User: The target is the sporulation-specific cell division protein SsgB from Streptomyces.

Target sequence: MSGDHHSVQAQHLAAHTLLPLSLCLSQMTGALEWEDVPAEFRYDPDHPLLVTIRFAPVGAPPVTWHVGRDLLYEGLRTTSGLGDVQVWADTPADRETAWLQINAHGGIAIFSLPVPELEEWLDRTYLHVPAGTEPSRLGTDAFLSTLFDEPEASSR

Starting minibinder: MKVIDTEEVKTLEEAKEILKKEGYYLVEEIGHSLYFYINDDKGEDALIRKARYYYIILYFERR

Co-folded model of the target and the binder:
Amino acid sequence: MSGDHHSVQAQHLAAHTLLPLSLCLSQMTGALEWEDVPAEFRYDPDHPLLVTIRFAPVGAPPVTWHVGRDLLYEGLRTTSGLGDVQVWADTPADRETAWLQINAHGGIAIFSLPVPELEEWLDRTYLHVPAGTEPSRLGTDAFLSTLFDEPEASSR
Amino acid sequence: MKVIDTEEVKTLEEAKEILKKEGYYLVEEIGHSLYFYINDDKGEDALIRKARYYYIILYFERR
Repeated sequence: MSGDHHSVQAQHLAAHTLLPLSLCLSQMTGALEWEDVPAEFRYDPDHPLLVTIRFAPVGAPPVTWHVGRDLLYEGLRTTSGLGDVQVWADTPADRETAWLQINAHGGIAIFSLPVPELEEWLDRTYLHVPAGTEPSRLGTDAFLSTLFDEPEASSR
Repeated sequence: MKVIDTEEVKTLEEAKEILKKEGYYLVEEIGHSLYFYINDDKGEDALIRKARYYYIILYFERR
């Protein structure tokens, strides 16, 4: 038991470390023009406020975006986000599709999001790190009194 | 898609009327929150997007 403390804790932490969610999103590229874009959603409890989305468009380099976990989750039900990342439910009554808009480089990208799959995956992230407990997991009140990305971005 | 202009409008009908007056015509309704328009004369496309309390018209440079 004690000799396997790291192994048991690592298995417990592995159960807390969510498997990535792989989706194939539809991206609007023009009038009646859509492109399937593989996307991988990752949640790292060491960055408990964020979801990482890695887009892998065919024939182009992958692109990674960090999106607020709560922003993404709220957008599956209603509308969330201001600025470069916005998420909204297609209709609040029919929870099948939401939309993700990303503003970059003077343009926008709009992707369809399958609500059932993404919401289930996000629910699992909230089982690992419940809403409202994210500051305690970071272990620093000073981190929250500064901009979220400052300690980790500046240390790279 | 390269955005060249945006406009916020109170209602979907108002947004549709604006685009019709500017020579755009609807080519695709996507779900319940996106409406794609094109304008053959301007070389521009437009999208009406639903927001929480209003609609947004996004104008795109055509490739």

Reply: All structures and binding effects discussed here are computed predictions, not laboratory measurements.

User: The binder's Glu28 hydrogen-bonds to the target's Trp34 and Leu32 backbone, while Ile38 grazes target Ala31. Is Glu28 to Asp with Ile38 to Gln predicted to strengthen or weaken binding?

Reply: It is predicted to weaken it greatly. Asp28 still touches target Leu32 but makes neither hydrogen bond, and Gln38 rests on target Ala31. The shorter acid probably cannot reach its partners, though either mutation could contribute.

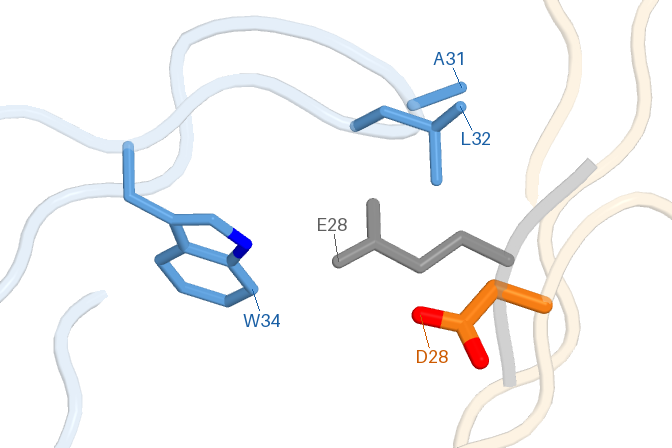
Glu28 to Asp, with the old side chain gray, the new one orange, and target Ala31, Leu32 and Trp34 blue. In every panel, a dashed line is a polar contact in that particular model; the text counts only contacts that most of the models share.

User: Binder Phe60 lies against target Ile108. Does Phe60 to Asn compromise recognition?

Reply: Yes, predicted recognition suffers. Asn60 keeps no lasting contact with the target, suggesting that a small polar amide cannot replace a ring on this hydrophobic patch.

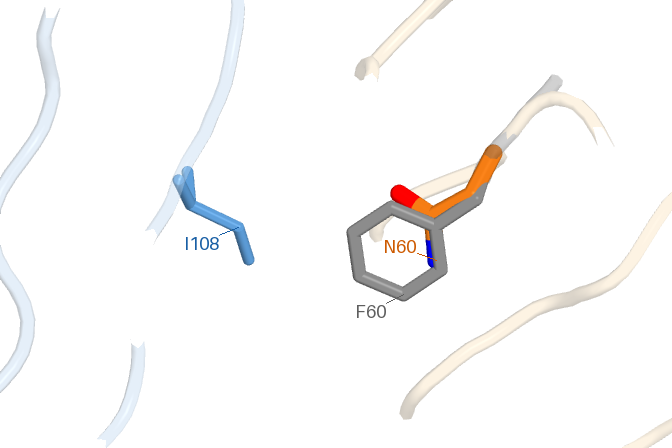
Phe60 to Asn beside target Ile108.

User: Binder Lys2 skims target Gly106 and Gly107, while Arg49 hydrogen-bonds to the target's Gln86 and Gln101 and leans on its Trp88. Does Lys2 to Leu with Arg49 to Ile make the binder stick better?

Reply: No, predicted binding is far worse. The binder cannot be placed reliably, so there are no new contacts to interpret. Losing arginine's hydrogen bonds is a plausible cause, but this pair does not isolate it.

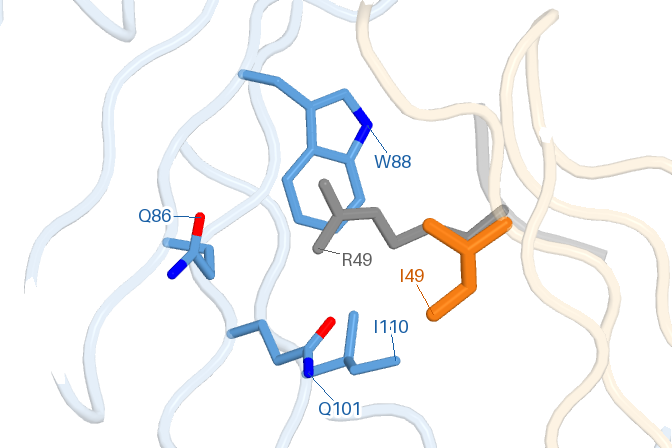
Arg49 to Ile with target Gln86, Trp88, Gln101 and Ile110.

User: Binder Ile38 only brushes target Ala31. Which way does affinity move with Ile38 to Thr?

Reply: Predicted affinity stays put, and the starting design remains the incumbent. Thr38 has no stable target contact, while binder Val27 now meets target Leu32. Position 38 seems peripheral.

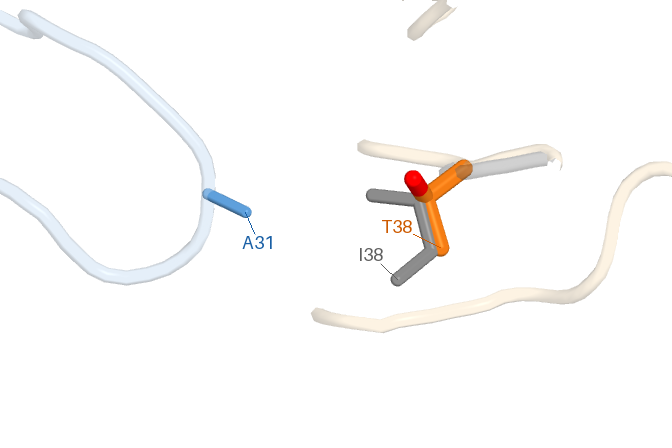
Ile38 to Thr near target Ala31.

User: Binder Ile30 sits against target Trp34 and Trp99. Arg52 forms a salt bridge with target Glu74, touches target Thr79 and hydrogen-bonds to its backbone. True or false: Ile30 to Phe with Arg52 to His makes a weaker binder.

Reply: True, it is predicted to be much weaker. Phe30 touches both tryptophans, and His52 contacts target Thr79 and hydrogen-bonds to target Thr78. The salt bridge disappears, as does binder Glu28's bond to target Trp34. Crowding by the ring or the lost charge could be responsible.

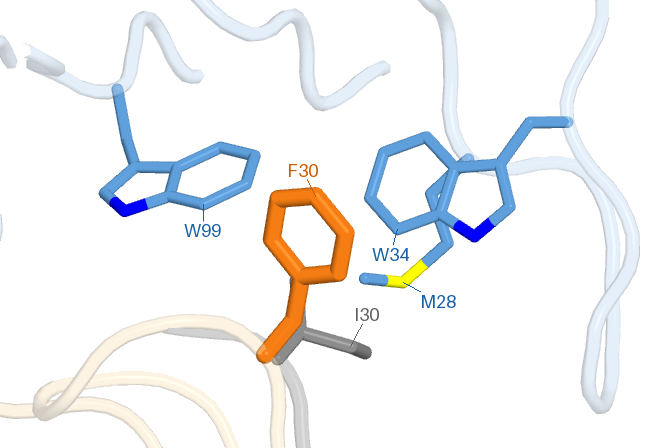
Ile30 to Phe with target Met28, Trp34 and Trp99.

User: Binder Arg49 engages target Gln86, Gln101 and Trp88. Should Arg49 to Gln alone strengthen or weaken binding?

Reply: It is predicted to weaken it sharply. Gln49 keeps the tryptophan contact but bonds to neither target glutamine. Arginine's length and multiple hydrogen-bond donors are probably needed to span the two.

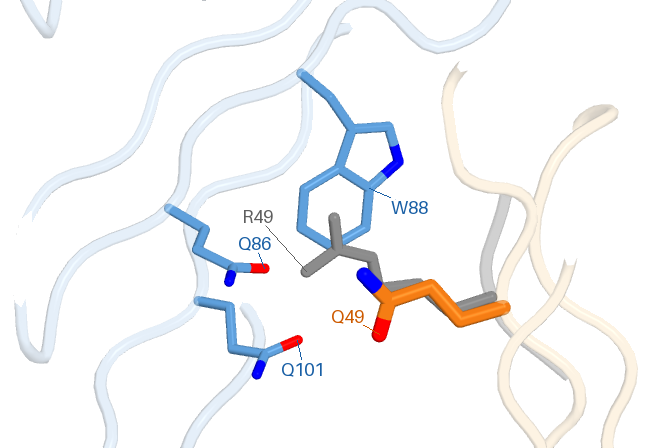
Arg49 to Gln facing target Gln86, Trp88 and Gln101.

User: Binder Phe36 covers target Met28, Gly30 and Ala31, while Arg63 has no regular target partner. Does Phe36 to Tyr with Arg63 to Ser compromise recognition?

Reply: No, predicted recognition improves, and this variant becomes the incumbent. Tyr36 preserves the ring's contacts and adds a hydrogen bond to the target's Ala31 backbone, whereas Ser63 only grazes target Thr29. Tyrosine looks the likelier contributor, but the two mutations are not separated here.

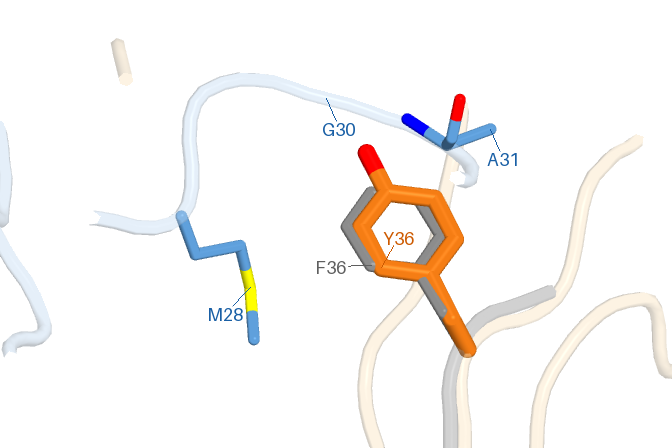
Phe36 to Tyr with target Met28, Gly30 and Ala31.

User: In this incumbent, Glu28 touches target Leu32 and bonds to its backbone, and Tyr36 has the contacts just described. Does Glu28 to Trp with Tyr36 to Leu improve the binder's grip?

Reply: No, modelled binding is much worse. Trp28 lies against target Leu32 and Trp34, and Leu36 reaches target Met28 and Ala31 but misses Gly30. Both hydrogen bonds to the target backbone vanish, and hydrophobic contact apparently does not compensate.

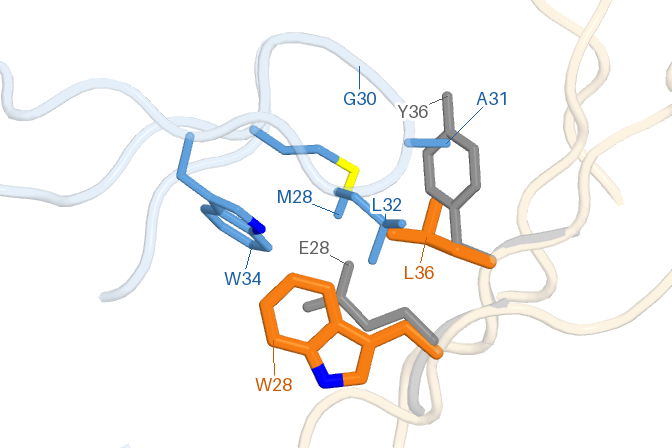
Tyr36 to Leu and Glu28 to Trp with target Met28, Gly30, Ala31, Leu32 and Trp34.

User: Binder Ser33 hydrogen-bonds to target Trp88, Asp90 and Trp99. Which direction does affinity take with Ser33 to Arg?

Reply: Steeply downward, in the prediction. Arg33 rests on target Trp88 and Asp90 and bonds to the backbone of target Ala89 and Asp90, but the bonds to both tryptophans are gone. A small hydroxyl seems to fit this cluster better than a long, charged side chain.

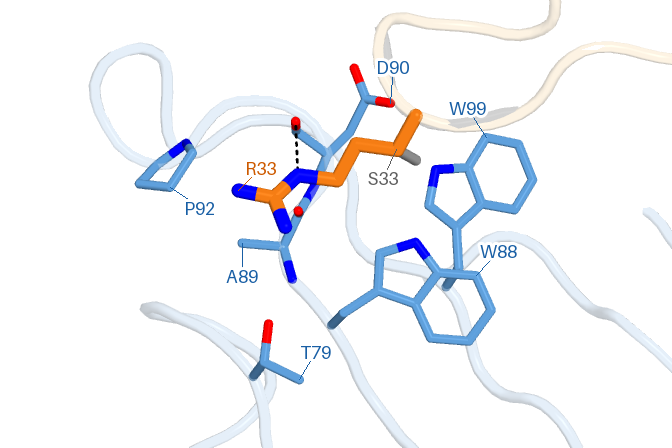
Ser33 to Arg among target Trp88, Ala89, Asp90 and Trp99.

User: Binder Leu58 hardly reaches target Gln101 and Ile108. True or false: Leu58 to Tyr weakens binding.

Reply: False, predicted binding strengthens, and Tyr58 joins the incumbent. It hydrogen-bonds to target Gln101 and presses against target Ile108, so a ring tipped with a hydroxyl appears to suit this mixed surface. Elsewhere, binder Leu34 gains contact with target Ile110, while Tyr36 loses its backbone bond to target Ala31.

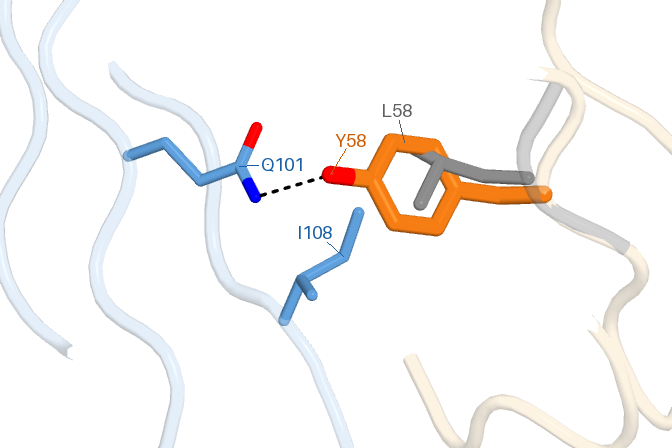
Leu58 to Tyr beside target Gln101 and Ile108.

User: Binder His32 hydrogen-bonds to target Asp90 through both backbone and side chain. Is His32 to Tyr expected to strengthen or weaken binding?

Reply: Neither; predicted binding is about the same, so His32 stays. Tyr32 retains the backbone bond and lies against target Asp90 and Thr91, which may offset the missing side-chain bond.

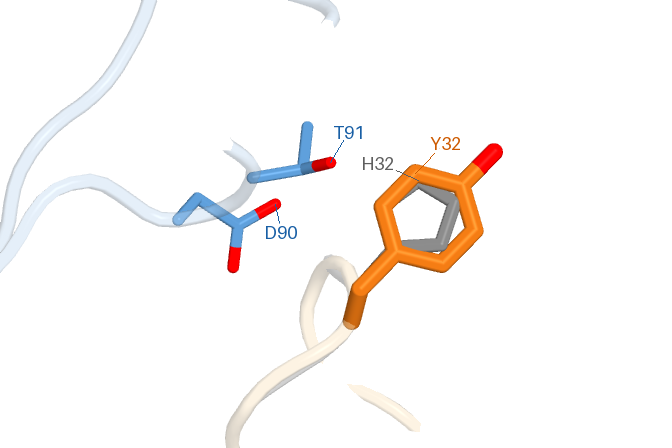
His32 to Tyr near target Asp90 and Thr91.

User: Binder Arg49 and Tyr58 both bond to target Gln101. The arginine also engages target Gln86 and Trp88, and the tyrosine target Ile108. Does Arg49 to Thr with Tyr58 to Ile compromise recognition?

Reply: Yes, predicted recognition is badly compromised. Thr49 still touches target Trp88 and Ile58 target Ile108, but neither bonds to the glutamines. Packing alone seems insufficient on this polar patch.

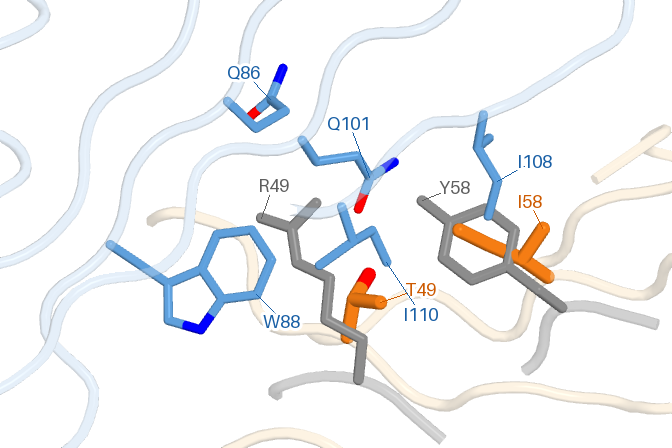
Arg49 to Thr and Tyr58 to Ile with target Gln86, Trp88, Gln101 and Ile108.

User: Binder Leu34 nestles against target Trp88, Trp99 and Ile110, and Arg52 now bonds only to the target's Thr79 backbone. Does Leu34 to Met with Arg52 to Ile make the binder stick better?

Reply: No, computed binding stays roughly level, and neither mutation is kept. Met34 holds leucine's contacts and adds target Met28, while Ile52 rests on target Thr79. Binder Ser33 loses its bond to target Trp99. Both positions may be tolerant, or gains and losses may cancel.

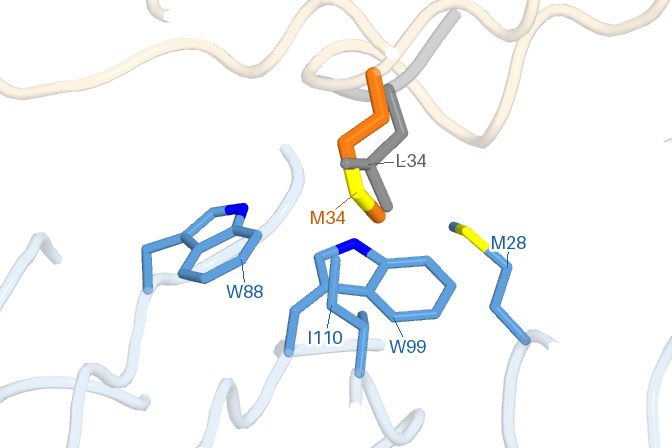
Leu34 to Met among target Met28, Trp88, Trp99 and Ile110.

User: Binder Arg49 still bridges target Gln86 and Gln101 beside Trp88. Where does affinity go with Arg49 to Thr by itself?

Reply: Predicted affinity falls a long way. Thr49 merely brushes target Gln101 and Ile110. Even with binder Tyr58 present, a short side chain apparently cannot replace the arginine bridge.

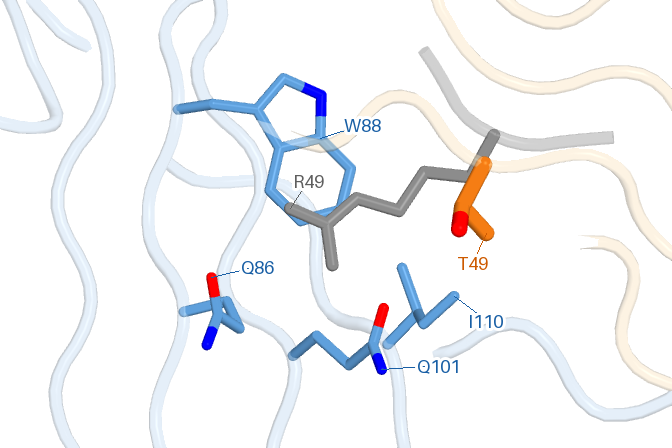
Arg49 to Thr with target Gln86, Trp88, Gln101 and Ile110.

User: Binder Tyr36 lies over target Met28, Gly30 and Ala31. True or false: reverting Tyr36 to Phe makes a weaker binder.

Reply: True, it is predicted to be weaker, which supports a benefit from tyrosine itself. Phe36 touches the same residues, and the incumbent's Tyr36 has no hydrogen bond to the target to lose, so local contacts do not explain this. The effect may be indirect, since binder His32 and Ser33 lose bonds to target Asp90 and Trp99, respectively.

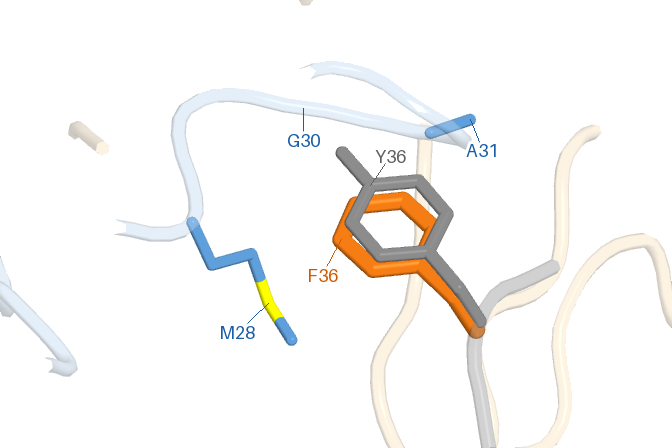
Tyr36 to Phe with target Met28, Gly30 and Ala31.

User: Binder Met1 touches target Met28 and Thr29 and pairs backbone to backbone with target Ile108. Arg49 holds target Gln86, Gln101 and Trp88. Would Met1 to Val with Arg49 to Met strengthen or weaken binding?

Reply: It is predicted to weaken it severely, and no trustworthy bound arrangement emerges. Methionine is long but lacks arginine's donors, which fits the other losses at position 49, although Val1 may contribute.

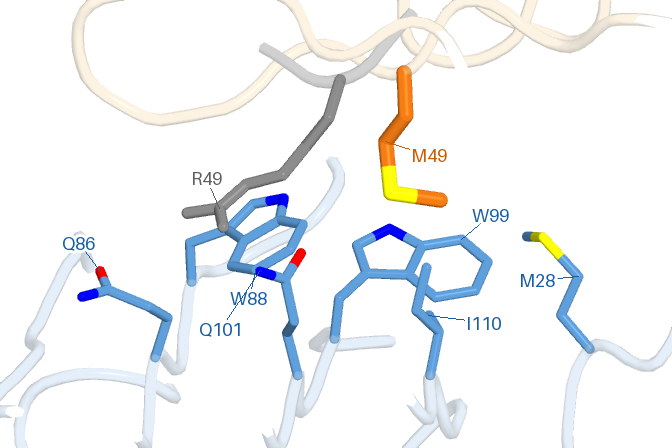
Arg49 to Met with target Gln86, Trp88, Trp99 and Gln101.

User: Binder Tyr58 bonds to target Gln101 and covers target Ile108. Does Tyr58 to Gln compromise recognition?

Reply: Yes, the predicted loss is large. Gln58 keeps the hydrogen bond but leaves target Ile108, and binder Leu34 loses touch with target Ile110. The ring's packing therefore seems important alongside the hydrogen bond.

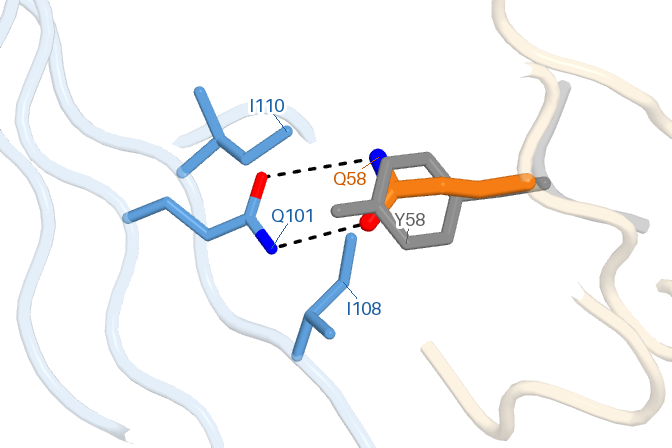
Tyr58 to Gln near target Gln101, Ile108 and Ile110.

User: Glu22, in the binder's helix, has no persistent target contact. Which way does affinity move with Glu22 to Asp?

Reply: Predicted affinity hardly moves, and the incumbent stands. Asp22 also stays off the interface, which probably explains the indifference.

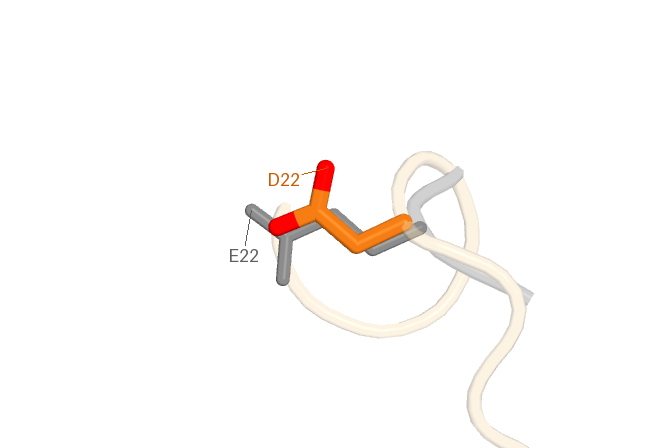
Glu22 to Asp, with no target residue close enough to draw.

User: Which design is best overall?

Reply: The one carrying Phe36 to Tyr, Leu58 to Tyr and Arg63 to Ser. It is predicted to bind far better than the start, with a confidently modelled interface.

Final sequence: MKVIDTEEVKTLEEAKEILKKEGYYLVEEIGHSLYYYINDDKGEDALIRKARYYYIIYYFERS

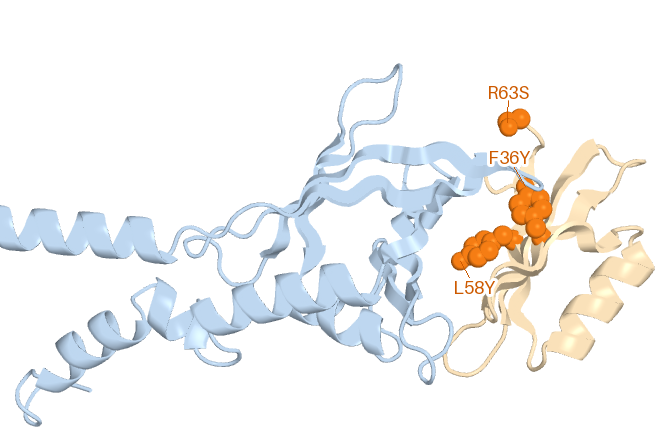
The final complex, with the target pale blue, the binder pale orange and the mutated side chains as orange spheres.

User: What does this target want from a binder?

Reply: The predictions favor well-placed hydrogen bonds surrounded by hydrophobic packing. On the binder, that means a long Arg49 bridging target Gln86 and Gln101, and a small Ser33 among target Trp88, Asp90 and Trp99. They also favor three aromatic residues: Tyr58 reaching target Gln101 and Ile108, Phe60 on that same isoleucine, and Tyr36 over target Met28, Gly30 and Ala31.

Binder Glu28 adds hydrogen bonds, Ile30 and Leu34 cover the target's tryptophans, and Met1 and Val3 pair with its backbone, though no variant isolates their contributions. Binder positions 22, 32 and 38 tolerate the single mutations tried. The predictions argue against replacing Arg49, putting a bulky residue at 33, or removing the rings at 58 and 60, and more tentatively against giving up Glu28's hydrogen bonds.